# Editing a nanobody against thioredoxin

The target was a thioredoxin from Aculeata, possibly one domain of the protein: MNGTVPVIVNFHADWCDPCKILTPKLIELIEPMDKLDLAIIDVEENPELVHVFEVKAVPAVIAISNGLVVDKFIGLVNNEMIENLIQKLIHEGPMNTENNKS

The starting nanobody was: QVQLVESGGGLVQAGGSLRLSCAASGFTSSIKAMAWYRQAPGKEREWVAAIFTSDGRTRYADSVKGRFTISRDNAKNTVYLQMNSLKPEDTAVYYCNVRALSRSGWLPRYWGQGTQVTVSA

In silico complex, binder last:
């Protein structure tokens, strides 16, 4: 994994109806932000990651910046939380310095 | 092998139109978003427009709203950018960008090589 950009990790499952709304919304929100990565992790196919990140419910969103978990939302994730998380990541990521020069 | 091939760039007078195409091939997993970015000399690459494959929704940067239209041919995995009322400020290399879900769960960006658009006064 390239550690130079922040990563949003979305945990989901096919049986998770709220995930079906959240995951497409994440893709739409991050699309103009070419300095963020997104991982979309099926919890049934990735039990090791579920264990490592202690994902006890879906949907879940975990933000990683500079190799460190900087936010973690398990079970209760809404659009406002996601938008706030994205703003936090673009202001704290090392790749954001050029965007701050405007 | 994943491949994105842009075409349709060129030289055009201000007020004119161009249509860019991007053919996406070699994707074995689901494409989630197709987009256009552009980069003028000495400037950062900027997002222009996107289309999302789940519902066909489109989004545009404020600078191009009402002048540019993104569309997709689902059968060919081809995305288009219809550029109308072109201005000298639209001069840039235009890059196709695709996000596709990998087997490991990542949603990486794939970039084309770019096509030059030059708008003369």
């Amino acid at each position: 994994m390239n550690g130079t950009v922040p990563v949003i990790v979305n945990f989901h499952a096919d049986w998770c109806d709220p995930c079906k709304i959240l995951t497409p919304k994440l893709i739409e929100l991050i699309e103009p932000m070419d300095k963020l990565d997104l991982a979309i992790i099926d919890v049934e196919e990735n039990p090791e990651l579920v264990h490592v990140f202690e994902v006890k419910a879906v949907p879940a969103v975990i933000a990683i910046s500079n190799g460190l978990v900087v936010d973690k939302f398990i079970g209760l994730v809404n659009n406002e939380m996601i938008e706030n998380l994205i703003q936090k990541l673009i202001h704290e990521g090392p790749m954001n310095t050029e965007n701050n020069k405007s | 092998q994943v491949q994105l091939v842009e075409s349709g760039g060129g030289l055009v007078q201000a007020g004119g139109s161009l249509r860019l195409s991007c053919a996406a091939s070699g994707f074995t997993s689901s494409i989630k978003a197709m987009a256009w970015y552009r980069q003028a000399p000495g400037k950062e690459r900027e997002w222009v427009a996107a289309i999302f494959t789940s519902d066909g929704r489109t989004r545009y940067a404020d600078s191009v709203k009402g002048r540019f239209t993104i569309s997709r041919d689902n059968a060919k995995n081809t995305v288009y950018l219809q550029m109308n009322s072109l201005k000298p400020e639209d001069t840039a290399v235009y890059y196709c960008n695709v996000r596709a879900l990998s087997r490991s769960g990542w949603l990486p960006r794939y970039w084309g090589q770019g096509t030059q658009v030059t708008v003369s006064a």

The site on the target comprised a helical face bearing Pro24, Ile27, Glu28, Ile30 and Glu31, the loop from Pro32 to Asp34, and strand residues Val7 and Asp37 to Ile41. Both chains are numbered sequentially, without an antibody scheme, and every edited residue belongs to the nanobody. All structures were predicted and each effect reflects a computed score for the interface, so nothing here was measured.

## 1. Position 55

Asparagine in place of Asp55, in CDR2, left the score essentially unchanged. The aspartate had sat near the like charge of target Glu28, whereas the neutral amide hydrogen-bonded to it. That sensible exchange brought no clear gain, and the starting design was kept.

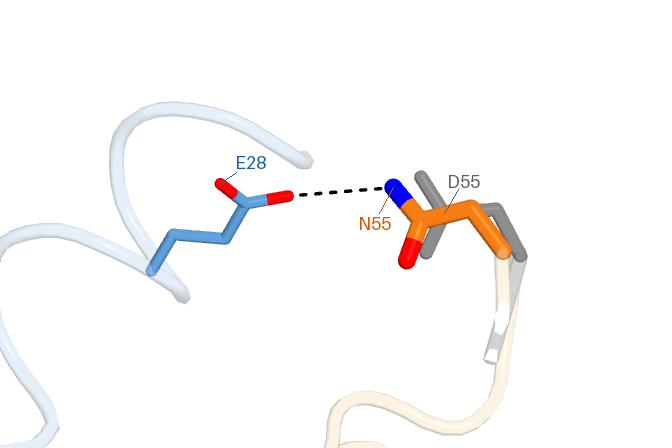
Asparagine in place of Asp55 beside target Glu28, with the old side chain gray, the new one orange and target residues blue. Only one of the repeated predictions is pictured each time, with dashes for its possible hydrogen bonds; a bond that most other predictions lack is treated as absent in the text.

## 2. Positions 55 and 109

Glycine in place of Asp55, with threonine in place of Arg109, was predicted to destabilize the complex severely. In CDR3, Arg109 had formed a salt bridge and a backbone hydrogen bond with target Glu31 and rested against Asp34. Threonine lacks that reach and charge, but the mutant had no reliable pose, and this pair alone could not apportion the blame.

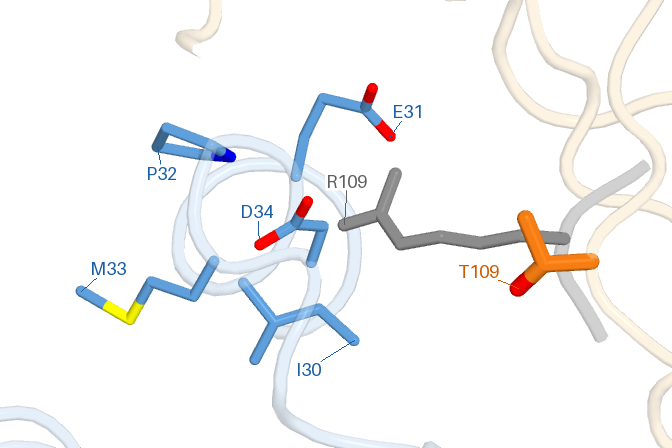
Threonine in place of Arg109, laid onto the earlier pose beside target Ile30 to Asp34.

## 3. Position 104

Threonine in place of Ser104 was predicted to be tolerated, without benefit. Both side chains only grazed target Ile41, so the added methyl in CDR3 apparently had little to engage. The edit was not kept.

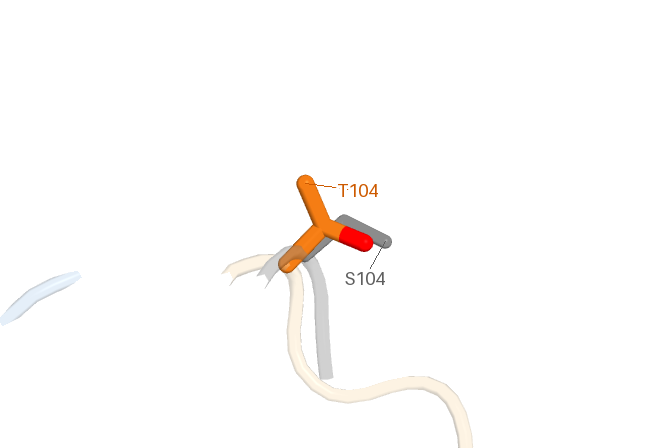
Threonine in place of Ser104, with no target residue close enough to be drawn.

## 4. Positions 32 and 59

A mutant with serine in place of Lys32 and isoleucine in place of Arg59 was far inferior by the score. Lys32, in CDR1, had lain against target Ile27, while Arg59, in CDR2, had brushed Glu28. Losing two long, positive side chains beside an acidic helix may have been costly, but no dependable pose emerged to show how.

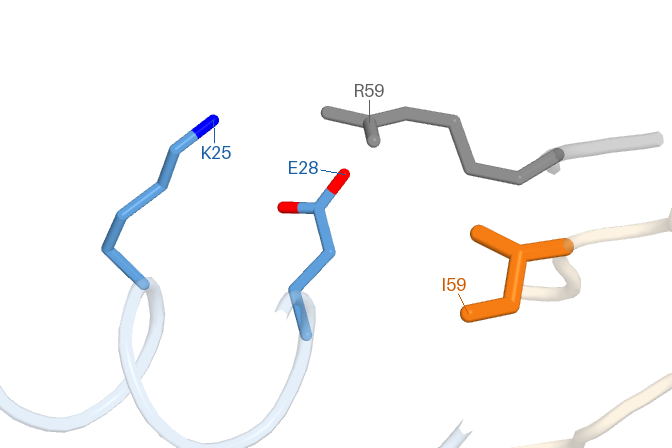
Isoleucine in place of Arg59, near target Lys25 and Glu28.

## 5. Positions 52 and 106

Glycine in place of Phe52, together with isoleucine in place of Trp106, was predicted to be highly damaging. Phe52 had covered target Ile27, Glu28 and Glu31, and Trp106 had spread over Met1, Val7 and Asp37 to Ala39. The mutant could not be placed with confidence, plausibly because aromatic packing was stripped from both helix and strands.

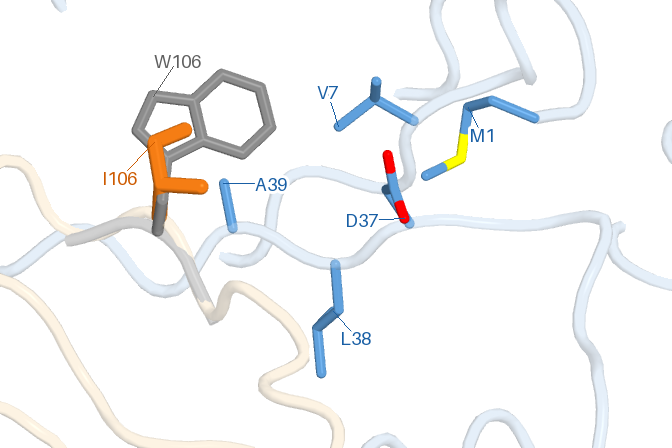
Isoleucine in place of Trp106, with target Met1, Val7, Asp37, Leu38 and Ala39.

## 6. Positions 97 and 104

With aspartate in place of Asn97 and threonine in place of Ser104, the mutant was much inferior by the score, and its pose was uncertain. Thr104 had been tolerated alone, so suspicion fell on Asp97. The asparagine had only skimmed target Glu31, but a negative charge there could repel that glutamate.

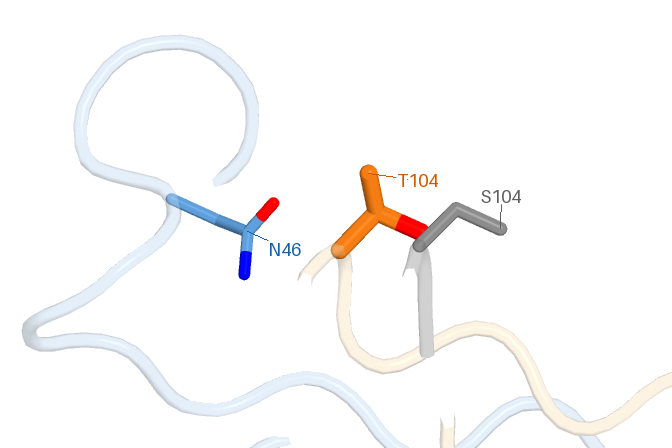
Threonine in place of Ser104, near target Asn46.

## 7. Positions 105 and 106

Methionine in place of Gly105 and valine in place of Trp106 were together predicted to destabilize the complex. Met105 retained the main-chain hydrogen bond to target Ile40, but Val106 reached only Ala39 of the broad patch the indole had covered. Nanobody Ala50 also lost touch with target Glu31. The smaller footprint at 106 was a likely cause, though neither edit was tested alone.

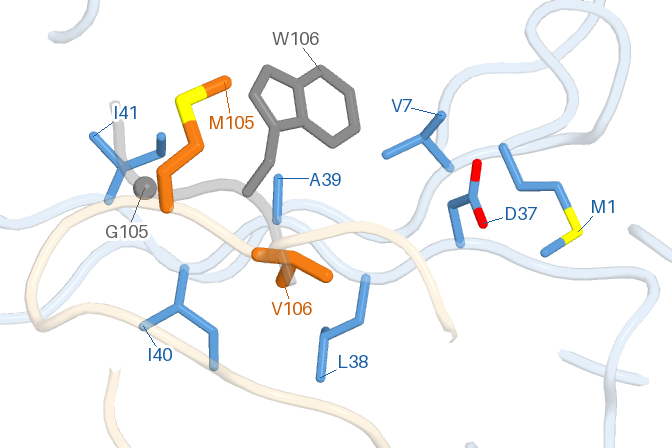
Valine in place of Trp106 and methionine in place of Gly105, with target Met1, Val7 and Asp37 to Ile41.

## 8. Position 52

Tyrosine in place of Phe52 was predicted to be advantageous, and this mutant became the best design so far. The ring left target Ile27 but stayed against Glu28 and Glu31, and tyrosine added a hydrogen bond to Glu31.

The surroundings rearranged too. Nanobody Trp47 gained a hydrogen bond to that glutamate, and Arg99 bonded to the target backbone at Ile30 and Glu31. Meanwhile Arg99 and Arg109 gave up their salt bridges to Glu31, and Ala50 its packing. The new hydrogen-bond network seemed to outweigh those losses.

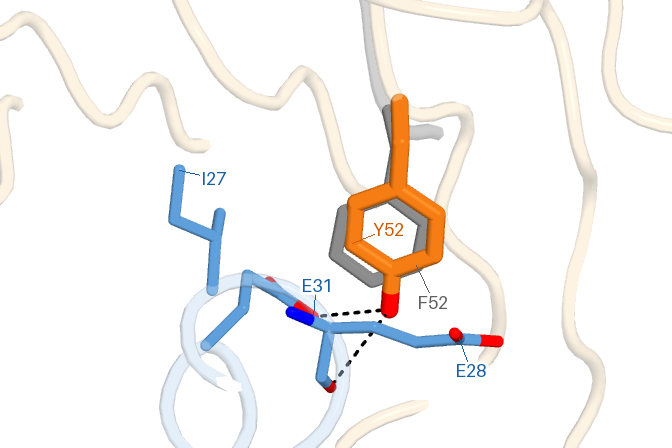
Tyrosine in place of Phe52, with target Ile27, Glu28 and Glu31.

## 9. Positions 52 and 59

Asparagine in place of Tyr52, combined with tyrosine in place of Arg59, was far inferior by the score. Gone were the ring's contacts and the salt bridge and backbone hydrogen bond that Arg59 by then made with target Glu28. The nanobody took a different pose, with Asn52 against target Val52, and Tyr59 against His51 and Val52 and hydrogen-bonded to Glu54. These contacts apparently made a poor substitute.

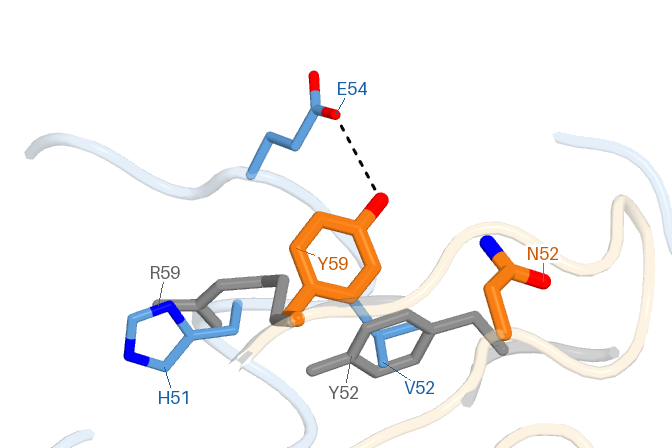
Tyrosine in place of Arg59 and asparagine in place of Tyr52, with the old binder laid onto the new pose at target His51, Val52 and Glu54.

## 10. Position 99

Tryptophan in place of Arg99 was predicted to destabilize the complex greatly. This CDR3 arginine had hydrogen-bonded to the target backbone at Ile30, Glu31 and Met33. The indole only packed, against Ile30, Glu31 and Leu38, and nanobody Trp106 lost its contact with Leu38. Gains elsewhere, including a salt bridge from nanobody Arg45 to target Asp34, did not compensate. The position seemed to need several donors for the carbonyls at the helix end.

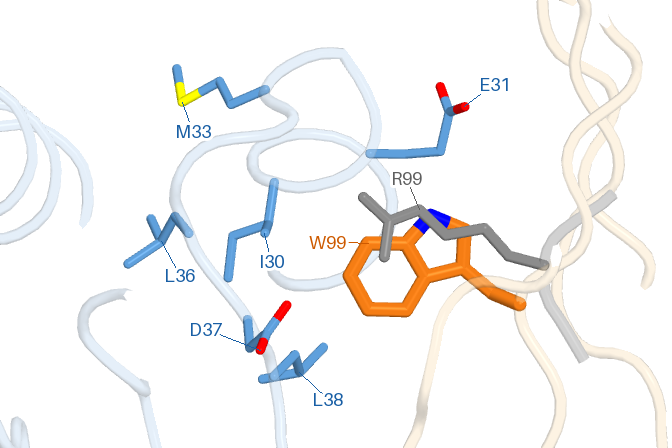
Tryptophan in place of Arg99, with target Ile30, Glu31, Met33 and Leu36 to Leu38.

## 11. Position 52

Asparagine in place of Tyr52, this time alone, was predicted to be severely damaging. No trustworthy pose remained. An amide can donate hydrogen bonds, but it is probably too short and small to replace a ring lying across target Glu28 and Glu31.

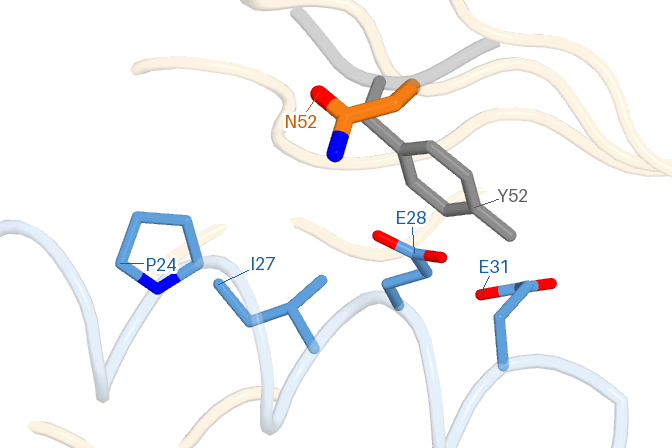
Asparagine in place of Tyr52, with target Pro24, Ile27, Glu28 and Glu31.

## 12. Position 52

Glycine in place of Tyr52 was also much inferior by the score. Residue 52 made no lasting contact, and nanobody Ala35 and Ala50 met target Glu31 instead. Arg99 regained its salt bridge to that glutamate but lost its backbone bonds to Ile30 and Glu31, and Trp47 lost its hydrogen bond. The tyrosine thus appeared to organize its neighbors as well as provide packing.

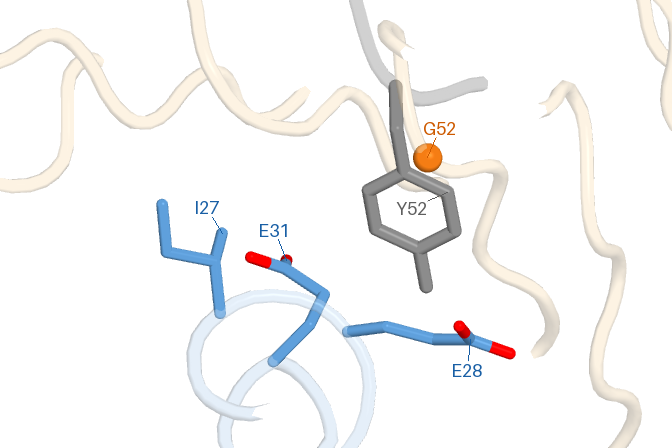
Glycine in place of Tyr52, with target Ile27, Glu28 and Glu31.

## 13. Position 109

Threonine in place of Arg109 was predicted to destabilize the complex sharply, leaving the pose unresolved. In the best design so far, the arginine had hydrogen-bonded to the target backbone at Glu31 and Met33 and leaned on Asp34, which threonine presumably could not reach. This edit may therefore have sufficed to explain the second mutant.

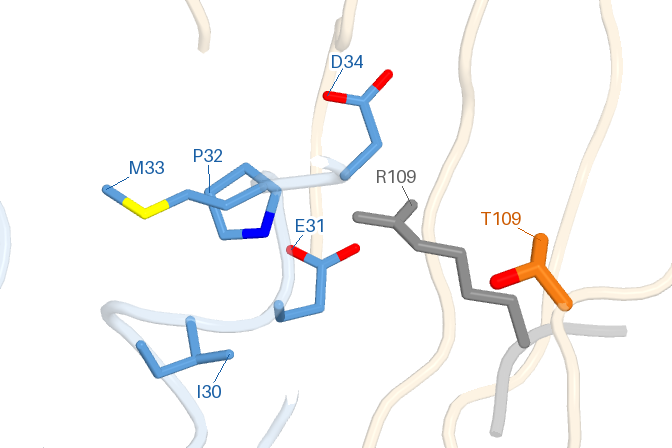
Threonine in place of Arg109, superposed on the earlier pose near target Ile30 to Asp34.

## 14. Position 55

Asparagine in place of Asp55, now alongside Tyr52, was superior by the score and was carried forward. The aspartate had no persistent contact in this background, while the amide again hydrogen-bonded to target Glu28. The contacts did not reveal why the same bond helped only now.

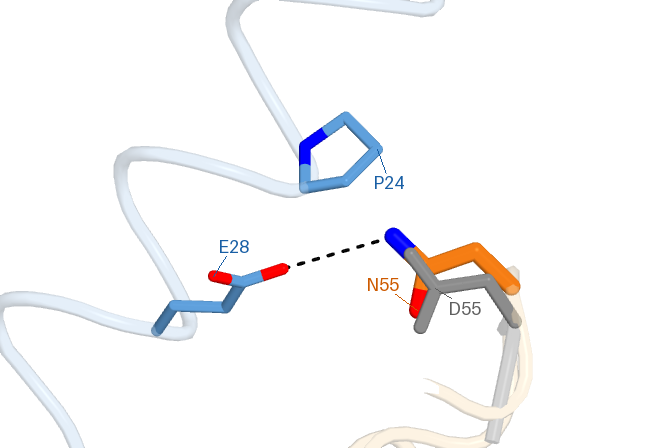
Asparagine in place of Asp55, with target Pro24 and Glu28.

## 15. Positions 54 and 108

Alanine in place of Ser54, with serine in place of Pro108, was predicted to stabilize the complex, and both edits were kept. Where Ser54 had scarcely met target Pro24, alanine packed against it, a nonpolar match. Neither residue at 108 held a target contact, but neighboring Leu107 gained packing on target Leu38, perhaps because CDR3 was freer without proline. Either edit, or both, could have supplied the gain.

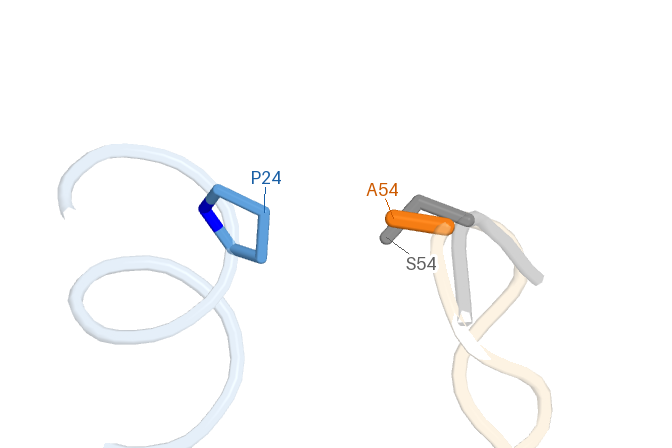
Alanine in place of Ser54, beside target Pro24.

## 16. Position 32

Isoleucine in place of Lys32 was predicted to be very damaging. Both residues packed against target Ile27, but Ala54 lost its contact with target Pro24, and Arg99 its bonds to the backbone of Ile30 and Met33. The branched side chain may have shifted the neighboring loops, or the lysine's charge may have mattered.

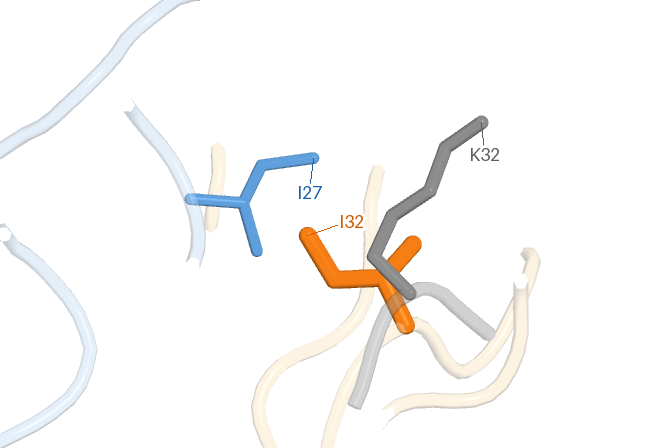
Isoleucine in place of Lys32, beside target Ile27.

## What this target wants from a binder

The best design overall came from the fifteenth mutant and carried Tyr52, Ala54, Asn55 and Ser108. It was far superior to the start by the score, with a confidently predicted interface.

Its sequence was: QVQLVESGGGLVQAGGSLRLSCAASGFTSSIKAMAWYRQAPGKEREWVAAIYTANGRTRYADSVKGRFTISRDNAKNTVYLQMNSLKPEDTAVYYCNVRALSRSGWLSRYWGQGTQVTVSA

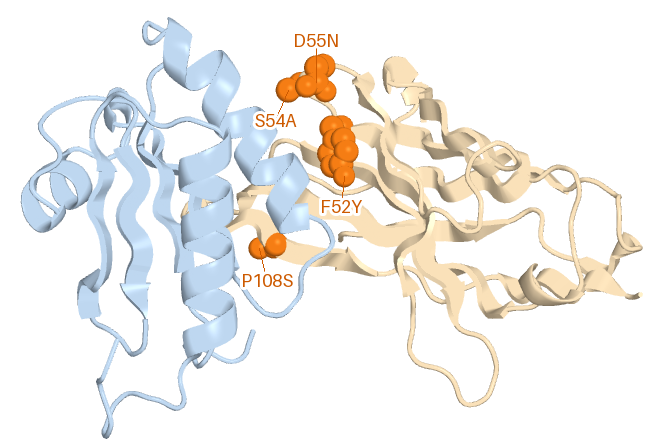
The final complex, with the target pale blue, the binder pale orange and side chains that differ from the start as orange spheres.

Along the target helix, the predictions favored an aromatic ring at nanobody position 52, preferably tyrosine, joining Trp47 in hydrogen-bonding to target Glu31. They favored arginines at 99 and 109 to bond the target backbone where the helix ends, and lysine at 32 against target Ile27. Target Glu28 was met by neutral Asn55 and by Arg57 and Arg59, while Ala54, tested only with Ser108, rested on target Pro24.

On the strands, the favored designs kept the broad ring of Trp106, nonpolar packing from Leu101 and Leu107, and main-chain bonds from Gly105 and Leu107 to target Ile40 and Leu38. The predictions argued against small residues at 52, replacing Arg99 or Arg109, and isoleucine at 32. Less directly, since these edits came in pairs, they also disfavored shrinking Trp106, removing Arg59 and placing an acid at 97, near target Glu31.